Target, cell division protein ZapA from Bacteroidota: MVNDEELVPIELKVAGRLYVLSVPPDRIEIFREAERRVAASVAAKRENLELNTTEKVLAMVALEGAILQIVNGGMAEELEEVEGRIHQIVGKVNVLLK

Starting antibody Fv, numbered sequentially along each chain: VH: EVQLVESGGGLIQPGGSLRLSCVVSGFSVDDAINSWIRQAPGKGLEWVSVIYPGGQTLYADSVKGRFTISRDSSQNTLYLQMNSLRAEDTAVYYCARYTSDDHAWGQGTLVTVSS VL: DIQMTQSPSPLSASVGDRVTITCQASQDIRGYLNWYQQKPGKAPKLLIHDADTLEAGVPSRFSGSGSGTDFTFTISSLQPEDIATYYCQQTYNPYRTFGGGTKVEIK

A model of the two together, with the target as the first chain:
Amino acid sequence: MVNDEELVPIELKVAGRLYVLSVPPDRIEIFREAERRVAASVAAKRENLELNTTEKVLAMVALEGAILQIVNGGMAEELEEVEGRIHQIVGKVNVLLK
Amino acid sequence: EVQLVESGGGLIQPGGSLRLSCVVSGFSVDDAINSWIRQAPGKGLEWVSVIYPGGQTLYADSVKGRFTISRDSSQNTLYLQMNSLRAEDTAVYYCARYTSDDHAWGQGTLVTVSS
Amino acid sequence: DIQMTQSPSPLSASVGDRVTITCQASQDIRGYLNWYQQKPGKAPKLLIHDADTLEAGVPSRFSGSGSGTDFTFTISSLQPEDIATYYCQQTYNPYRTFGGGTKVEIK
């Protein structure tokens, strides 16, 4: 069983509200990038006059995020699997050369 | 109106202990991110410690193991317990709060650690 | 840990001058940077958050820019009341490191 890394609190601003999440220290960049992407999407969606409440804006941000995850999710898993296989192959080559 | 008022500073010998208080008004100490920041005489600002609404705490390496941040909801007060004090801990200590909309600082309280 | 380096320090300028202070981070902190003003004997005051966003009530002569590792704080026309020490602070991680400060003085 892998030991869990100690988590640190990080504050995120989402649609004008502050949220505190506990995250692995080496994953802070992912959360900071996500915060910036959500802020940009919220700002873009607020320009649409039909999205005249924060709830409507956030619903469309969530929908867009889910669509993008579906479109890109298969590729992300494939990339992680390929990286893992390359690491395994390199390890096997090193053993055989000895 | 949001106010933070520090107290408890004074002169202490190296190795001694001191507890700083920060009485807050205009918000609940439990609902904000609260920090201690210090400034040695003639020097710059140094972040010291933070407590989050969920109770998790973090410390600068220079004080970890010696200082403890805490709060008391019934008195709406933030604390900094300082143990094993050293000369380099001499500073004005500020408490500060931030939310999504605002940052607020107290006036500071002076701690002098001298033999 | 993220180290923040400010320059120049100190800085001398005349009333009316454009004043520029820089802050460099030891790693990419995107736009997670604050600027503070501290007048003698007073607590620091937040002027700019998220690198370029002015706090309410802050005069428009103050501005900030930058992202990544290099940040700039500018006073477009120095006023006598702007004599203070200015600090940057990274807010990228929870340890919130300050820069060393830049004292702005009148020539």

All structures and binding effects described here are computed predictions rather than experimental measurements.

## Candidate 1

The mutation is heavy Tyr52 to Thr, in CDR-H2. The tyrosine rests against target Pro9 and Val20 and hydrogen-bonds to Glu11. The predicted effect on binding is favorable, and this candidate becomes the parent. Threonine keeps both nonpolar contacts and gives up the hydrogen bond, so a compact side chain may simply fit these strands better.

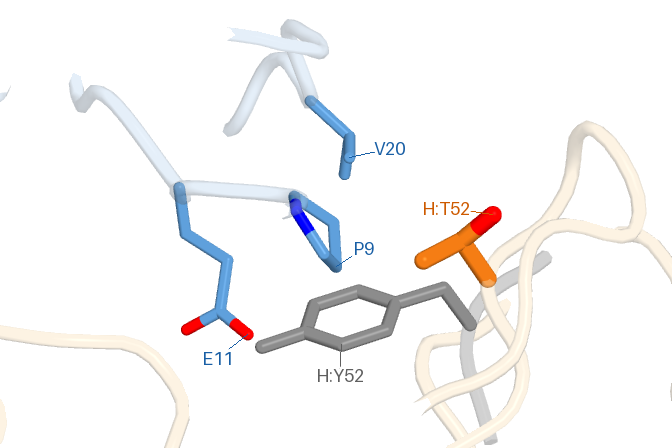
Heavy Tyr52 to Thr beside target Pro9, Glu11 and Val20, with the old side chain gray, the new one orange and target residues blue. Each close-up shows one of several predicted models, with close polar atoms joined by dashes; the discussion ignores those that don't recur across predictions.

## Candidate 2

Heavy Ile33 to Asp is paired with heavy Thr99 to Glu. Ile33 lies against target Glu11 and Val20, while Thr99 grazes Leu18. With these mutations, the modelled hold on the target loosens greatly, and no reliable pose emerges. Added negative charge near Glu11, on an otherwise nonpolar patch, is a plausible cause.

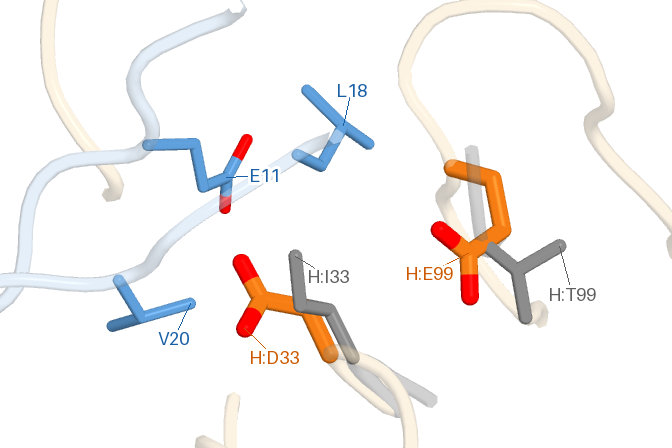
Heavy Ile33 to Asp and Thr99 to Glu, overlaid on the parent's pose, with target Glu11, Leu18 and Val20.

## Candidate 3

This candidate combines heavy Tyr98 to Trp with light Tyr92 to Ser. Tyr98 only brushes target Glu11. Tyr92 sits against Ile28 and Arg32 on the target helix, and its backbone hydrogen-bonds to Arg32. Following these mutations, the antibody is predicted to bind far more weakly and cannot be placed with confidence. Serine may leave the helix uncovered, tryptophan may crowd its site, or both.

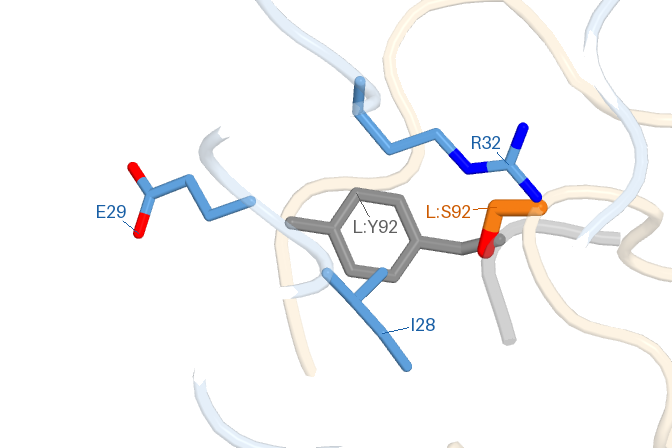
Light Tyr92 to Ser, overlaid on the parent's pose, with target Ile28, Glu29 and Arg32.

## Candidate 4

The mutations are heavy Leu58 to Arg, light Tyr32 to Arg and light Asp50 to Gln. Leu58 skims target Val8 and Pro9, Tyr32 lies against Arg32 and Glu35 and hydrogen-bonds to the latter, and Asp50 forms a salt bridge with Lys13. If all three are introduced, binding is expected to weaken sharply. No dependable pose remains. Losing an aromatic ring and a charge pair, while adding positive charge near target Arg32, could each contribute.

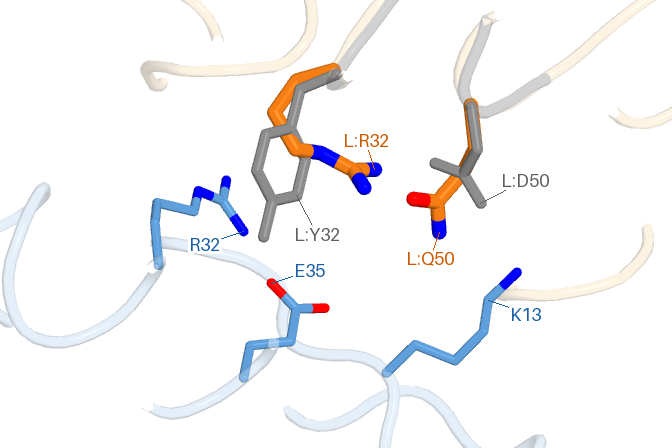
Light Tyr32 to Arg and Asp50 to Gln, overlaid on the parent's pose, with target Lys13, Arg32 and Glu35.

## Candidate 5

Here the mutations are heavy Leu58 to Ile, light Tyr32 to Asn and light Tyr95 to Phe. Leu58 skims target Val8 and Pro9, Tyr95 grazes Val8, and Tyr32 holds Arg32 and Glu35. Predicted affinity is much lower than the parent's, and the pose is uncertain. The two conservative swaps affect marginal contacts, so suspicion falls on the loss of Tyr32.

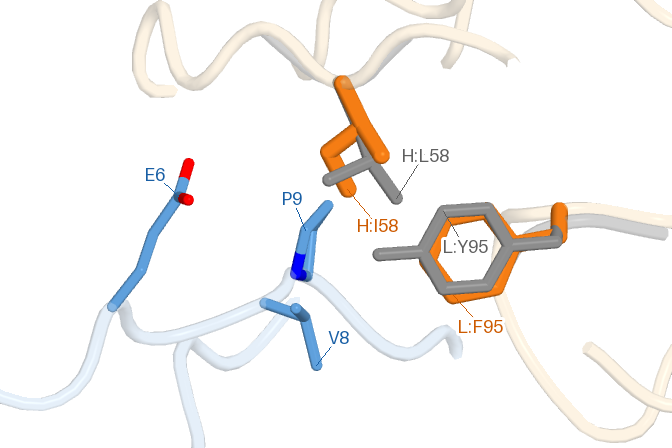
Heavy Leu58 to Ile and light Tyr95 to Phe, overlaid on the parent's pose, with target Glu6, Val8 and Pro9.

## Candidate 6

Heavy Asp101 to Glu accompanies light Tyr32 to Thr. Asp101 has no stable target contact in this parent, whereas Tyr32 engages target Arg32 and Glu35. Under these mutations, computed binding is far worse, with no trustworthy pose. Threonine is probably too short to replace the ring and its hydroxyl, although the mutation is not tested alone.

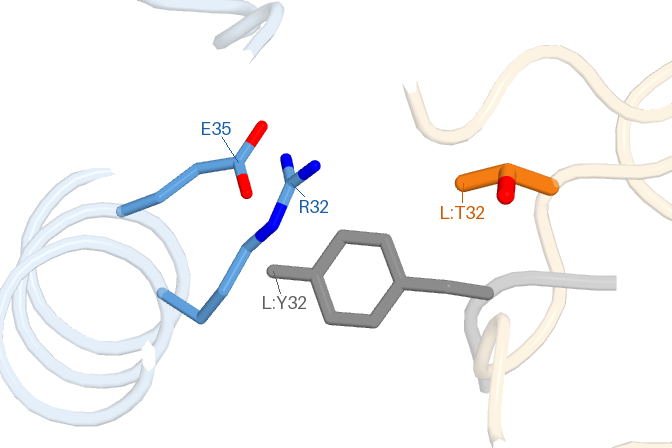
Light Tyr32 to Thr with target Arg32 and Glu35.

## Candidate 7

Heavy Val29 to Ile comes with heavy Tyr98 to Arg, in CDR-H3. Val29 has no steady contact with the target, and Tyr98 only brushes Glu11. The predicted effect is favorable, and the pair is carried forward as the new parent. Arg98 forms a salt bridge with target Glu11, heavy Ile33 gains a contact with Leu18, and Ile29 stays off the interface. The new charge pair is the likeliest explanation, though Ile29 could help indirectly.

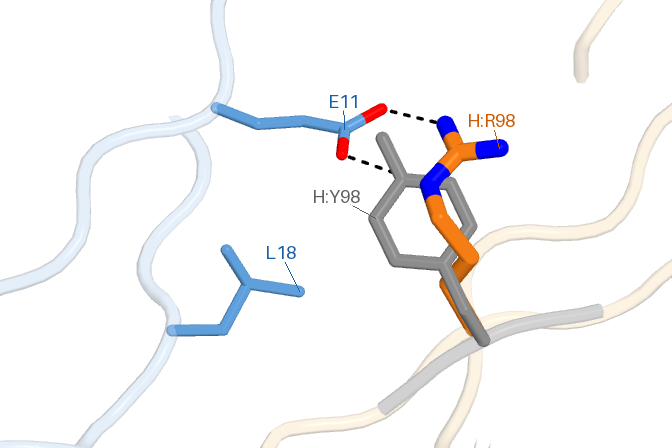
Heavy Tyr98 to Arg with target Glu11 and Leu18.

## Candidate 8

The mutations are heavy Gln56 to Trp, light Arg30 to Asp and light Pro94 to Leu. Gln56 rests on target Pro9 and hydrogen-bonds to Ser22 and the Leu7 backbone. Arg30 forms salt bridges with Glu29 and Glu33, though it also lies near the positive Arg36. Pro94 sits against Val8 and Pro9. With these mutations, the modelled hold loosens drastically and no clear pose is found. Aspartate would face two glutamates, and the bulkier replacements may disturb the fit around Pro9.

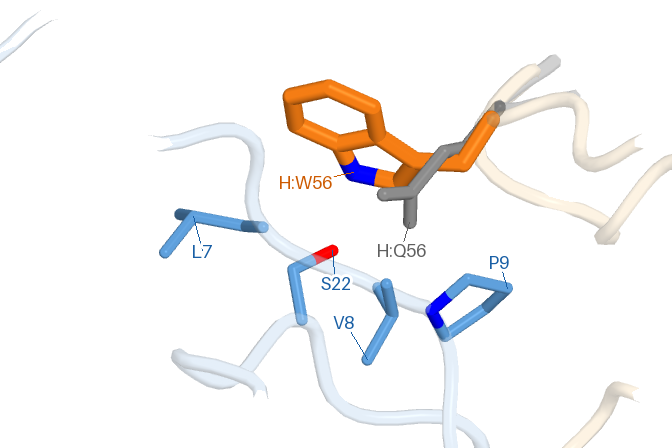
Heavy Gln56 to Trp, overlaid on the parent's pose, with target Leu7, Val8, Pro9 and Ser22.

## Candidate 9

Heavy Ile33 to Val is paired with heavy Asp101 to Gln. Ile33 touches target Glu11, Leu18 and Val20, and Asp101 now forms a salt bridge with Arg17. Following these mutations, the antibody is predicted to bind about as strongly as before, and the parent is kept. Valine touches only Glu11, and Gln101 makes no lasting contact. The contacts do not explain why these losses cost so little.

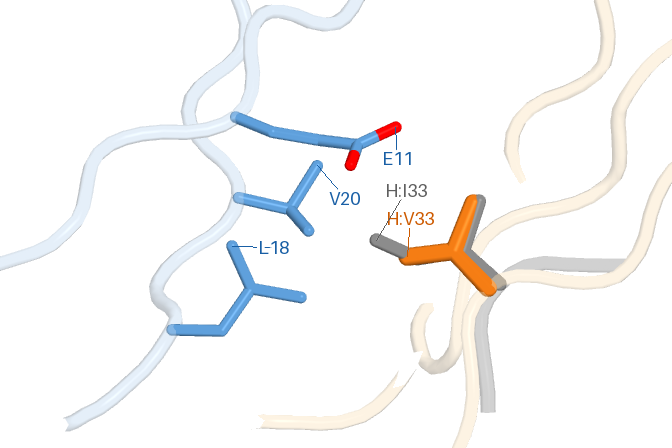
Heavy Ile33 to Val with target Glu11, Leu18 and Val20.

## Candidate 10

The only mutation is light Pro94 to Arg, in CDR-L3, where the proline nestles against target Val8 and Pro9. If it is introduced, binding is expected to weaken greatly. The complex has no reliable pose. A long, charged side chain probably suits this nonpolar spot poorly, and proline may also hold the loop in shape.

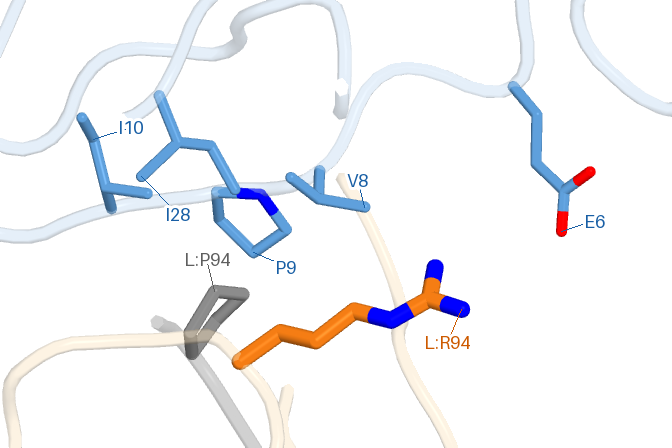
Light Pro94 to Arg, overlaid on the parent's pose, with target Glu6, Val8, Pro9, Ile10 and Ile28.

## Candidate 11

This candidate combines heavy Ile33 to Met, heavy Leu58 to Pro and light Arg30 to Lys. Ile33 touches target Glu11, Leu18 and Val20, Leu58 touches Pro9, and Arg30 pairs with Glu29 and Glu33. Predicted affinity is lower than the parent's. Met33 misses Leu18, Pro58 still meets Pro9, and heavy Gln56 loses its bond to the Leu7 backbone. Lys30 leans on target Arg32 and pairs only with Glu33, suggesting that arginine's broader charged tip better spans both glutamates. Any of these losses may contribute.

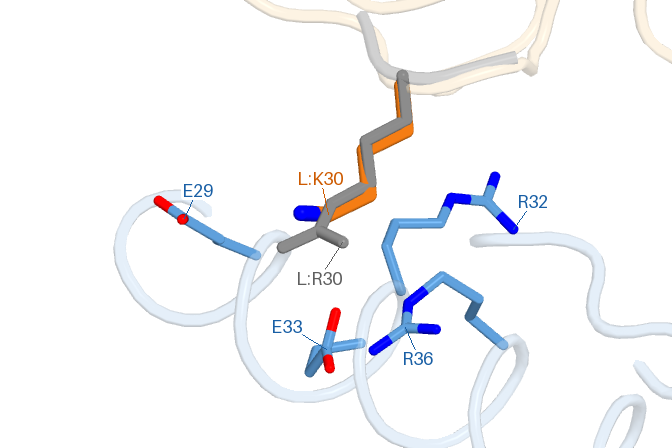
Light Arg30 to Lys with target Glu29, Arg32, Glu33 and Arg36.

## Candidate 12

Heavy Leu58 to Thr accompanies heavy Ser100 to Lys. Leu58 rests on target Pro9, while Ser100 lies against Arg17 and hydrogen-bonds to the Leu18 backbone. Under these mutations, computed binding is much worse. Thr58 only skims Val8 and Pro9, Lys100 shifts to Gly16 and bonds to its backbone, and heavy Ile33 loses Leu18. Lysine may be too long and too positive to sit beside Arg17, and thinner packing at Pro9 could add to the cost.

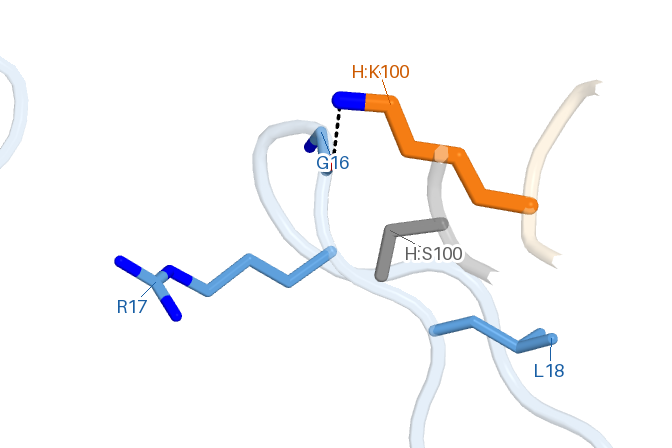
Heavy Ser100 to Lys with target Gly16, Arg17 and Leu18.

## Candidate 13

The mutation is heavy Ser28 to Thr, at a CDR-H1 position with no steady target contact. The predicted effect is essentially neutral, so the parent stays. Threonine makes no stable contact either, which probably explains the indifference.

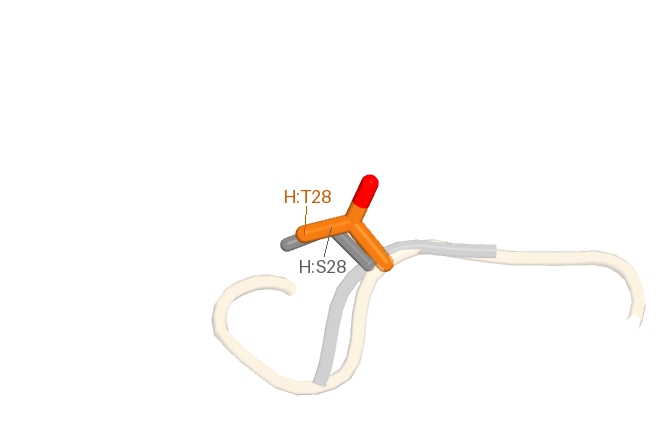
Heavy Ser28 to Thr, with no target residue near enough to show.

## Candidate 14

The mutations are heavy Arg98 to Asn, light Arg30 to Leu and light Tyr32 to Leu. Arg98 pairs with target Glu11, and Arg30 with Glu29 and Glu33. Tyr32 lies against Arg32 and Glu35, hydrogen-bonding to the backbone of the former and to the latter. With these mutations, the modelled hold loosens severely, leaving no credible pose. The likely reason is that these glutamates all lose a charged or hydrogen-bonding partner at once.

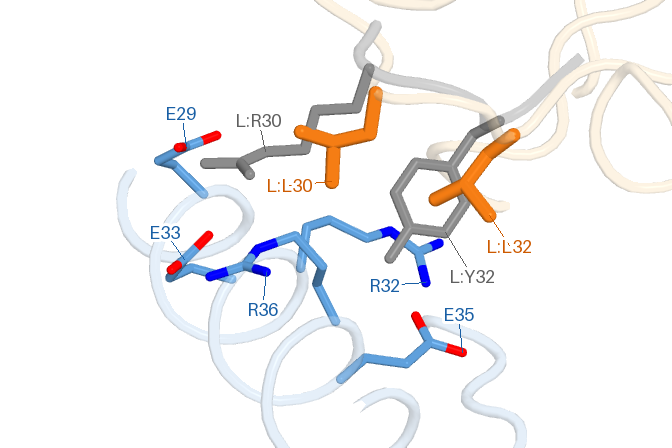
Light Arg30 to Leu and Tyr32 to Leu, overlaid on the parent's pose, with target Glu29, Arg32, Glu33, Glu35 and Arg36.

## Candidate 15

This candidate combines heavy Phe27 to Leu, heavy Gly54 to Asn and light Gly31 to Arg. None of the old residues contacts the target steadily. Following these mutations, the antibody is predicted to bind more strongly, and all three are kept. The new residues form no stable contacts either, so direct interactions do not explain the gain. A change in loop shape is possible.

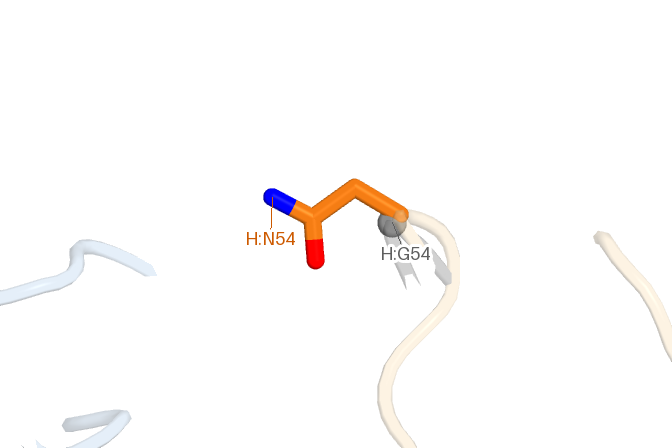
Heavy Gly54 to Asn, with no target residue near enough to show.

## Final design

Candidate 15 is the best overall: VH: EVQLVESGGGLIQPGGSLRLSCVVSGLSIDDAINSWIRQAPGKGLEWVSVITPNGQTLYADSVKGRFTISRDSSQNTLYLQMNSLRAEDTAVYYCARRTSDDHAWGQGTLVTVSS VL: DIQMTQSPSPLSASVGDRVTITCQASQDIRRYLNWYQQKPGKAPKLLIHDADTLEAGVPSRFSGSGSGTDFTFTISSLQPEDIATYYCQQTYNPYRTFGGGTKVEIK

It carries heavy Phe27 to Leu, Val29 to Ile, Tyr52 to Thr, Gly54 to Asn and Tyr98 to Arg, plus light Gly31 to Arg. Its predicted binding is far better than the starting antibody's, with moderate confidence in the modelled interface.

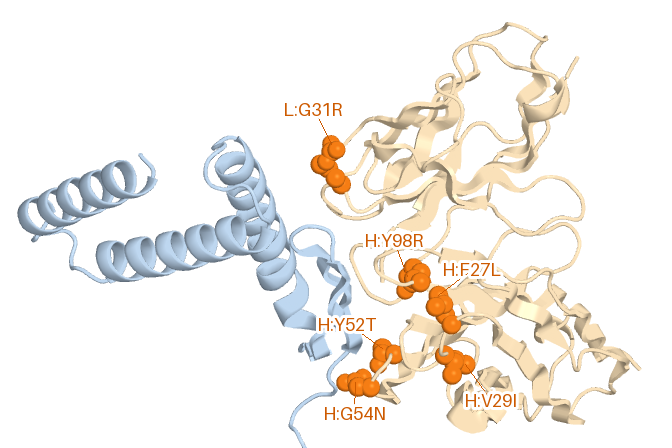
The final complex, with the target pale blue, the antibody pale orange and the mutated side chains as orange spheres.

## What the target wants

On the target's strands, the predictions favor positive charge at Glu11, supplied by heavy Arg98 and light Arg96. Around Val8, Pro9, Leu18 and Val20 they favor modest, uncharged side chains: heavy Ile33 (valine appears tolerated), Thr52 and Leu58, and light Pro94. Heavy Gln56 and Ser100 add hydrogen bonds to the target backbone.

On the helix, they favor keeping light Arg30 opposite Glu29 and Glu33, and light Tyr32 and Tyr92 against Arg32, which also bonds to the light Thr91 and Tyr92 backbones. Every candidate replacing either tyrosine has far worse predicted binding, though always alongside other mutations.

The clearest thing to avoid is arginine at light position 94. Combined mutations also argue, less directly, against acidic residues facing the target's glutamates and against lysine beside its Arg17.